Engineer: The target is the OCT domain of the GTPase Obg from Lacticaseibacillus casei: YKYQPEPALKVTRDSDGTFVLTGDKIERAFKMANLDHEDGAMRFARQLRSMGVDDALRDAGAESGDLVAIDDFTFEFVE

The starting binder is a nanobody: EVQLLESGGGEVQPGGSLRLSCAASGFTLSDYIMSWYRQAPGKQREWVSIINRAGKTRYAESVKGRFTISRDNAKNTLYLQMSSLRAEDTAVYYCARARLLGPGGLGPIKYDYWGQGTLVTVKP

Structure prediction before any mutation:
């Protein structure tokens, strides 16, 4: 068997049609985020953008207004 | 003044149905993200469903296939159609208004107003 590294960023769809983000970088960033405050939420969103989340979502077929989930939290993709 | 007023709660037998309403005033409901939450006695408030400005919806796993969120923009009212009700659905149900943060990309969602709640009791 060959070793297969975990993907840094993965986009899937759930049964609602929501785009689901997973991967080591996303999960670590989510654990460190202060989503209770607007500043923390905005900083987290900028951090995900720098990881290439916007391009990954577009490549997966996301359009403006589509829902995106990370763990228990829901976000919206805006172009 | 922004207000959210839930109604339609009551007692129902297992397997029954109810439709909850959330009448919004002081704002146009379709300009915002809207959600339903619920809180059972002795438990934390939990998310049930969401509908965004584009009409996209998402449901908690525990209610998928049984609950449907919708809105009537002409009446400025949010709905939760509940079917196949179970004892564990007994809770006070709240509607909540949210706005989208940030100028673009992945937008966080922030809740800013909550209704008073309506009680749903599913008999044993």
């Amino acid at each position: 068997y060959k070793y297969q590294p975990e993907p840094a960023l993965k986009v899937t769809r759930d049964s609602d049609g929501t785009f689901v983000l997973t991967g080591d970088k996303i999960e670590r960033a989510f654990k460190m985020a202060n989503l209770d405050h607007e500043d923390g939420a905005m900083r987290f969103a900028r951090q995900l953008r720098s990881m290439g989340v916007d391009d990954a979502l577009r490549d997966a077929g996301a359009e403006s207004g589509d829902l995106v989930a990370i763990d228990d939290f829901t976000f919206e993709f805006v172009e | 003044e922004v207000q959210l007023l839930e109604s339609g709660g009551g007692e129902v037998q297992p397997g029954g149905s109810l439709r909850l309403s959330c009448a919004a005033s002081g704002f146009t409901l379709s300009d915002y993200i809207m959600s339903w939450y619920r809180q059972a006695p002795g438990k934390q408030r939990e998310w049930v469903s969401i509908i965004n400005r584009a009409g996209k919806t998402r449901y908690a796993e525990s209610v998928k296939g049984r609950f449907t969120i919708s809105r009537d923009n002409a009446k400025n009212t949010l709905y939760l159609q509940m079917s196949s009700l179970r004892a564990e659905d007994t809770a006070v149900y709240y509607c909540a208004r949210a706005r989208l943060l940030g100028p673009g990309g992945l937008g966080p969602i922030k809740y800013d107003y909550w209704g008073q709640g309506t009680l749903v009791t599913v008999k044993p």

How does it sit?

Analyst: All structures and outcomes here are computed, not measured. Numbering runs sequentially along each chain, with no antibody scheme. In the binder's CDR3, G105 and G107 pair backbones with target V78 and E76, while L106 and P108 lie between that strand and a helix. In CDR2, K56 and R58 form salt bridges with target D66 and D14. This is the baseline until a better design replaces it.

Engineer: Is G105Y worth making?

Analyst: Not for binding; no real change is expected. Tyrosine keeps the backbone pairing and adds contacts with target A45, R49, D54 and F77. Binder L106, P108 and I109 lose some packing, perhaps offsetting that.

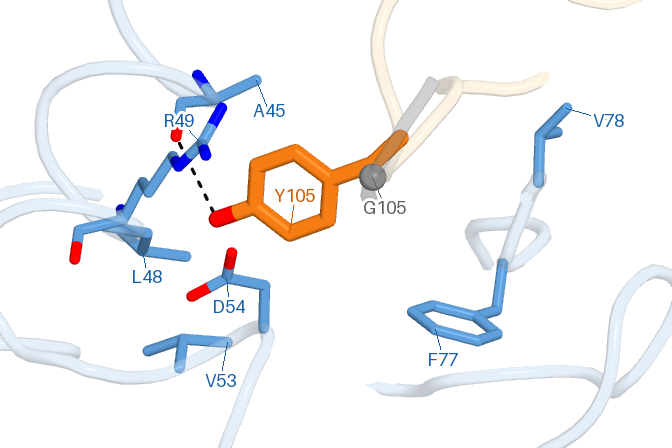
G105Y near target A45, R49 and F77, with the old residue gray, the new orange and the target blue. Dashes in these pictures mark polar contacts in a single prediction; only those that persist from model to model count as bonds in the text.

Engineer: Does L101I compromise recognition?

Analyst: No, predicted recognition is about the same. Isoleucine keeps target E38 but loses M42, suggesting that contact is dispensable.

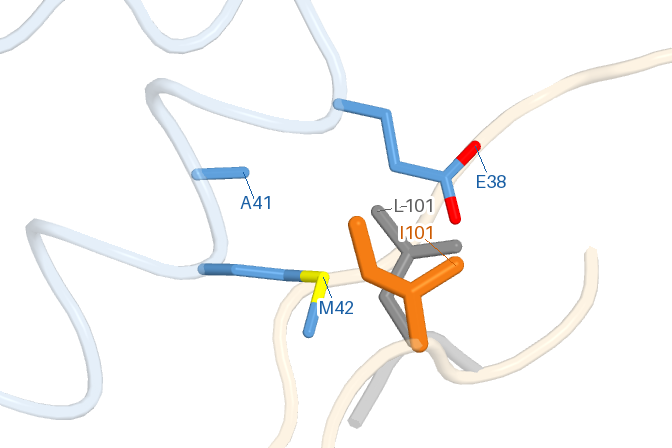
L101I beside target E38 and M42.

Engineer: Should R58S be avoided?

Analyst: Yes, predicted binding drops. Serine hydrogen-bonds to target T18 but gives up the D14 salt bridge, T74 hydrogen bond and A69 packing. Arginine's reach and charge probably suit this acidic patch.

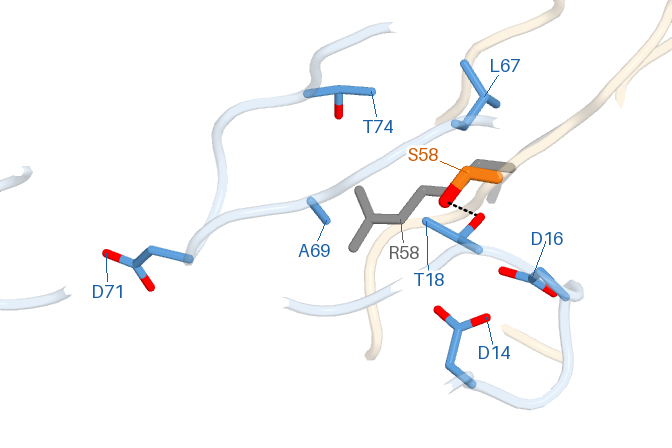
R58S among target D14, T18 and T74.

Engineer: What's your verdict on K56R+L101I+G107V+P108G?

Analyst: Neutral; modelled binding is flat. R56 preserves the bridge to target D66, and I101 moves onto target A41. Valine adds packing on target E76 and V78, while glycine sheds most of proline's. Gains and losses may cancel.

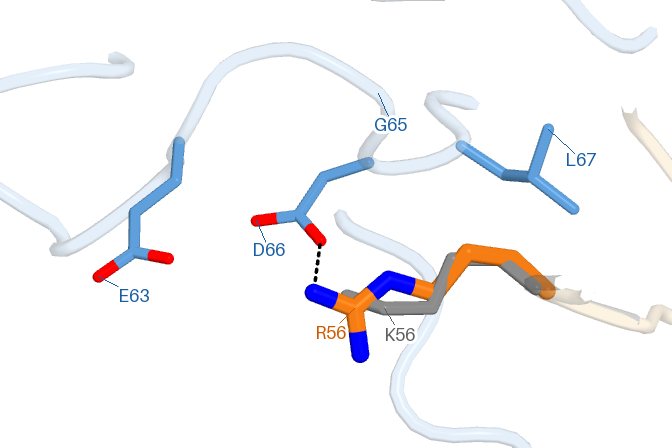
K56R beside target D66 and L67.

Engineer: Would G105Y+P108F be worthwhile?

Analyst: Probably; a slight gain is predicted, making this the baseline. Phenylalanine keeps proline's partners and extends to the hydrophobic target residues L35 and F44. Since G105Y alone is neutral, F108 seems to supply the edge, at least alongside Y105.

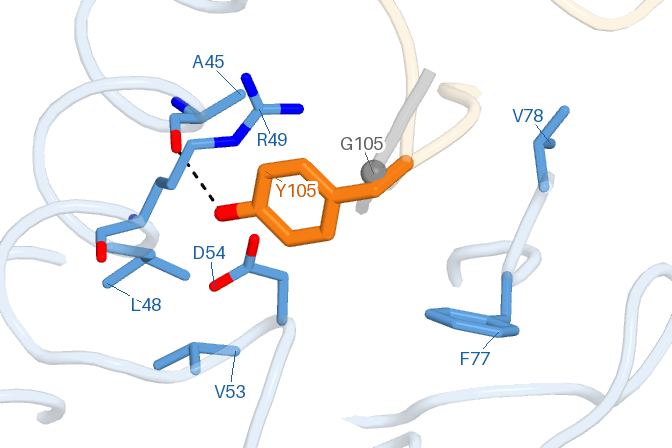
G105Y among target A45, R49, D54 and F77.

Engineer: Does I33Y+G104V+Y105G+F108Y compromise recognition?

Analyst: Yes, severely, in the prediction. Y33, V104 and Y108 gain contacts with target E76, E79 and the L35 backbone, respectively. But Y105's packing disappears and binder N52 loses its hydrogen bonds. No single change can be blamed.

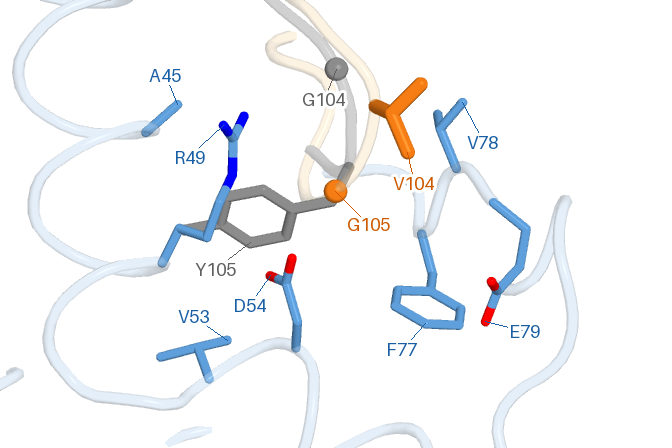
Y105G and G104V near target R49, V78 and E79.

Engineer: Should I avoid G107V+F108Y?

Analyst: Yes, binding is expected to fall. Valine adds contact with target V78, but tyrosine trades target A41, F44 and A45 for F73, possibly loosening the hold on the helix.

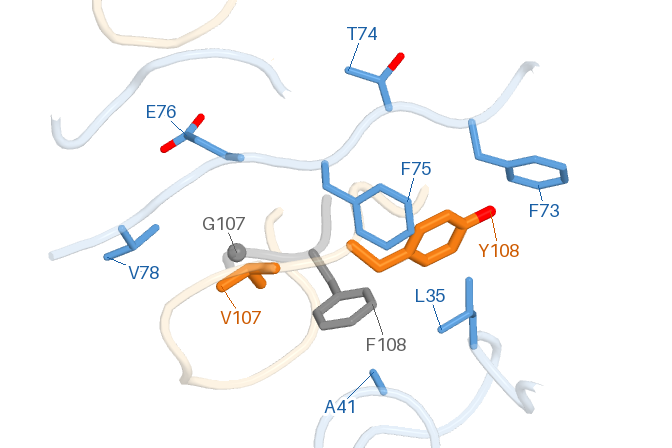
F108Y and G107V near target L35, F75 and V78.

Engineer: How do you judge L100R+I109S?

Analyst: Very unfavourable; computed binding falls steeply. Arginine forms a salt bridge with target E76, where leucine rests in the baseline, and serine swaps packing on target T74 for a backbone hydrogen bond. The polar contacts may not repay the lost hydrophobic cover.

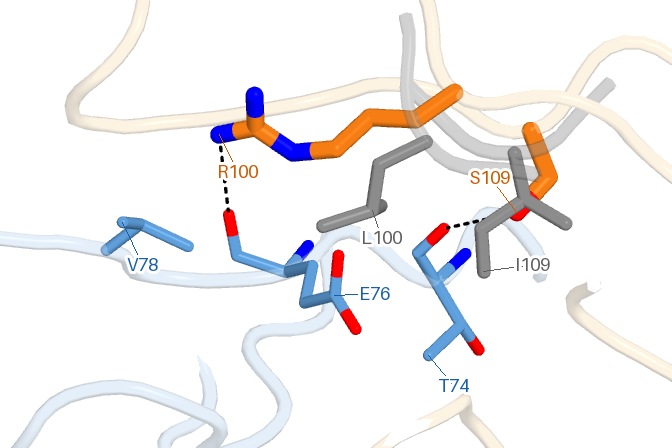
L100R and I109S along target T74, E76 and V78.

Engineer: Is G107V alone worth it?

Analyst: Probably not; binding is predicted to fall on this baseline. Valine keeps the backbone pairing and touches target V78, but binder L100 loses target E76, which may reflect crowding.

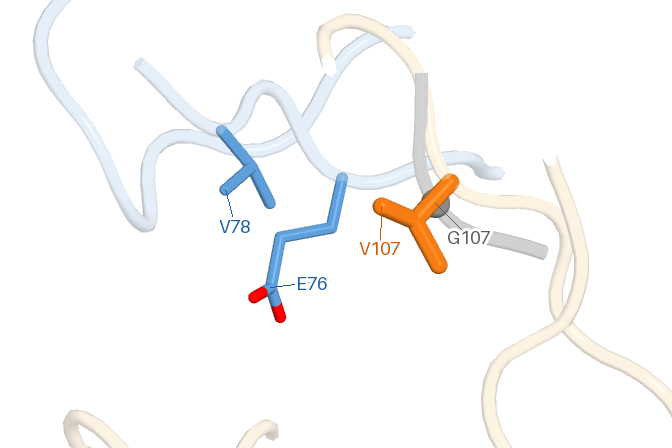
G107V beside target E76 and V78.

Engineer: Does N52R+Y59R+L100K+I109Y harm recognition?

Analyst: Yes, predicted recognition is far worse. The replaced residues normally contact target D16, G65, L67, T74 and E76. This design cannot be placed reliably, so there are no new contacts to interpret.

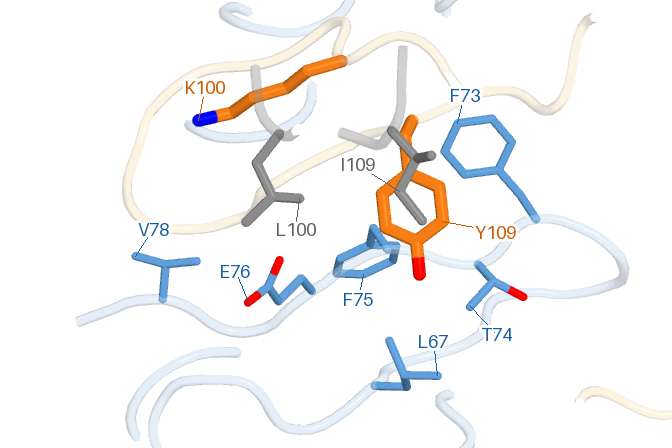
I109Y and L100K with target T74, F75 and E76.

Engineer: Should G104V+Y105G+G107V+F108Y be avoided?

Analyst: No, it slightly boosts predicted binding and becomes the baseline. The valines rest against target E79 and V78, Y108 hydrogen-bonds to the backbone of target L35, and binder L106 regains target L48. G107V+F108Y alone does worse, so G104V+Y105G together reverses that result, perhaps by letting the loop settle differently.

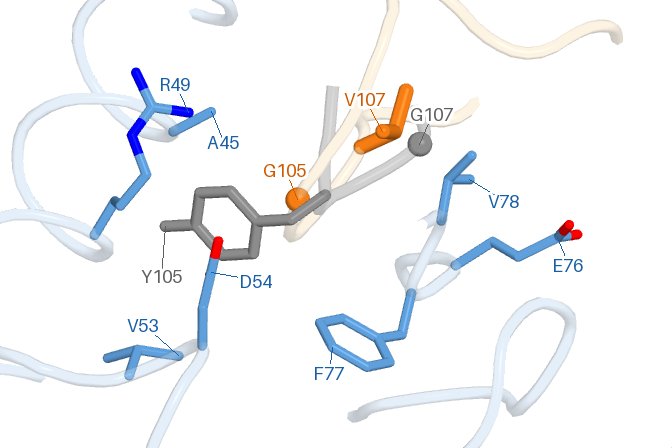
Y105G and G107V near target E76, F77 and V78.

Engineer: What verdict would you give I33Y+G105L?

Analyst: Unfavourable; expected binding drops sharply. In the baseline, I33 grazes target E76 and G105 pairs with target V78. No dependable arrangement emerges with the larger residues, leaving the cause open.

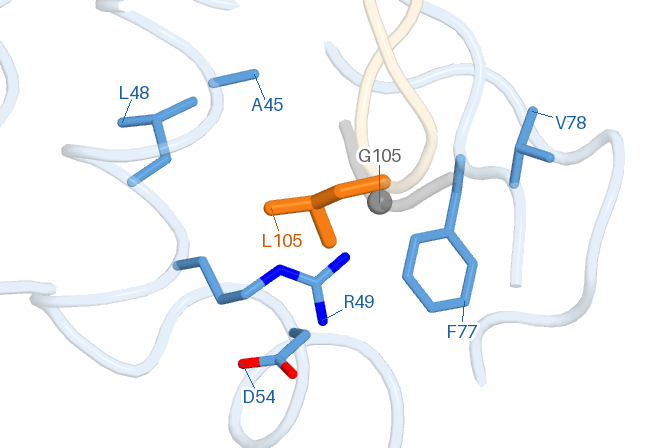
G105L with target A45, R49 and F77.

Engineer: I'm thinking about V104F+V107P+Y108S+D112G. Worth it?

Analyst: Probably not; a large loss is predicted. The binder shifts, with F104 lying against the target helix around L48. Proline lacks an amide hydrogen and loses the pairing with target E76, serine gives up tyrosine's packing, and position 112 still has no stable contact. Their effects can't be separated.

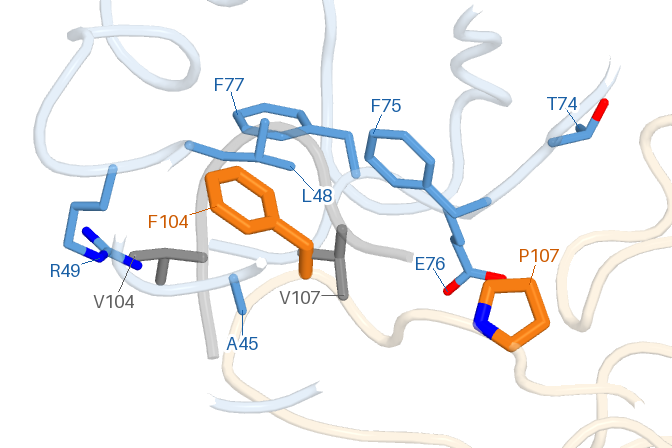
V104F and V107P near target L48 and F75, with the old binder laid onto the new pose.

Engineer: Does Y108P compromise recognition?

Analyst: No, predicted recognition improves, and this is now the baseline. Proline loses the hydrogen bond but still fits against target L35, A41 and F75, while binder L101 gains target H37. Its rigid ring may steady the loop.

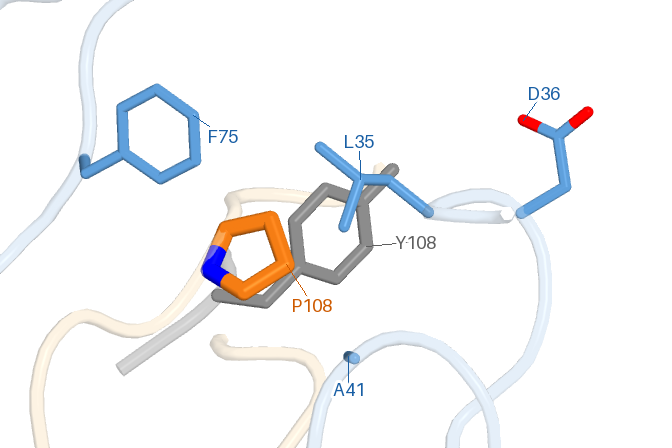
Y108P among target L35, A41 and F75.

Engineer: Should I steer clear of R53S?

Analyst: Not necessarily; it's predicted to be neutral. Neither residue holds a lasting target contact here, so the charge appears unnecessary.

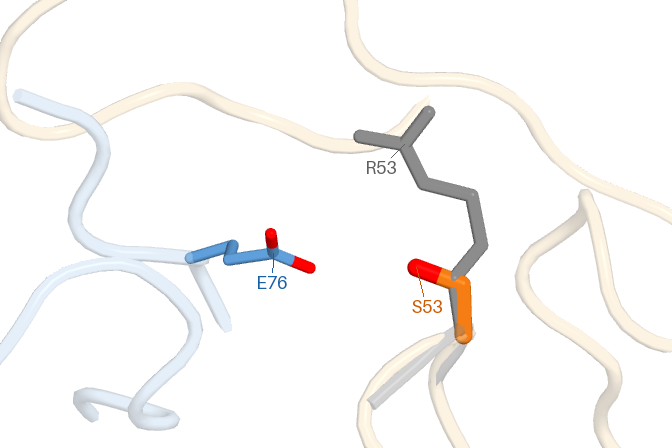
R53S near target E76.

Engineer: Your verdict on V107Y?

Analyst: Strongly unfavourable for modelled binding. The backbone pairing survives, but the side chain leaves target V78 for M42, A45 and R49. Binder L101 and P103 lose contacts around that helix, suggesting the ring displaces them.

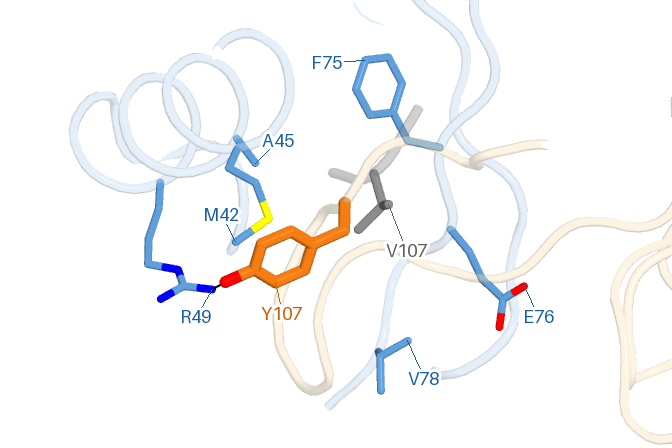
V107Y near target M42, A45 and R49.

Engineer: Is T57V worth a try?

Analyst: Not for binding; no change is expected. These similarly shaped residues only skim target D16, T18 and L67, so the hydroxyl probably contributes little.

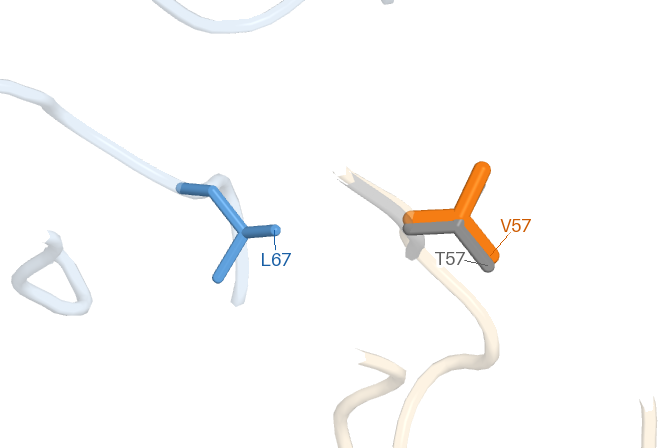
T57V beside target L67.

Engineer: Does I33S+R58P impair recognition?

Analyst: Yes, computed recognition suffers greatly. Serine hydrogen-bonds to target E76, but proline exchanges arginine's links to target D14, T18 and T74 for packing on L67, and the binder shifts. That echoes R58S, though I33S may contribute.

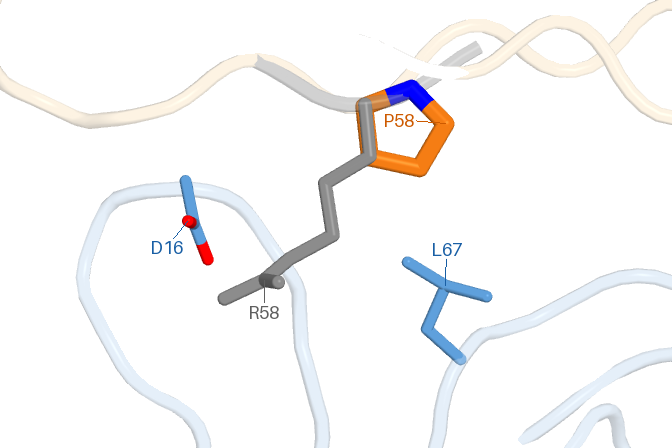
R58P near target D16 and L67, with the old binder laid onto the new pose.

Engineer: Should V104S+V107A be avoided?

Analyst: Yes, predicted binding drops. Serine hydrogen-bonds to target R49 and alanine keeps the backbone pairing, but the valines' packing on target E79 and V78 is gone. Binder L106 also loses target L48. The smaller pair probably covers the strand less well.

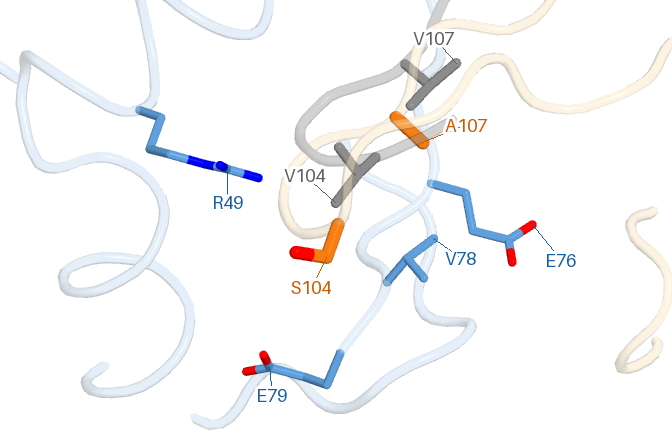
V107A and V104S near target R49, V78 and E79.

Engineer: Which design comes out best?

Analyst: The baseline reached with Y108P: EVQLLESGGGEVQPGGSLRLSCAASGFTLSDYIMSWYRQAPGKQREWVSIINRAGKTRYAESVKGRFTISRDNAKNTLYLQMSSLRAEDTAVYYCARARLLGPVGLVPIKYDYWGQGTLVTVKP

With positions 105 and 108 restored, it is simply the start plus G104V+G107V. It is predicted to bind far better than the start, with a confidently modelled interface.

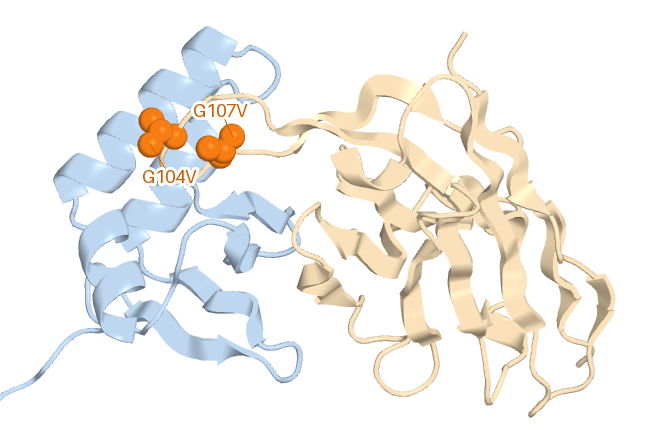
The final complex, with the target pale blue, the binder pale orange and the G104V and G107V side chains as orange spheres.

Engineer: So what does this target want from a binder?

Analyst: The predictions favour a CDR3 whose backbone at 105 and 107 pairs with target V78 and E76, with hydrophobic L106 against target L48, V68 and F75, and proline at 108 against target L35, A41 and F75. They favour valines at 104 and 107 together, with glycine at 105. Context matters, because valine at 107 hurts in the loop carrying G104, Y105 and F108.

In CDR2, they favour keeping the long, positive R58 facing target D14. The best design also retains N52's hydrogen bonds and K56's bridge to target D66. Binder positions 53, 57 and 101 tolerate the changes tried.

They argue against tyrosine at 107, shrinking both valines, and making L100 and I109 polar together. Proline at 107 and changes at 33 also deserve caution, though their poor predicted binding comes only in combination with other changes.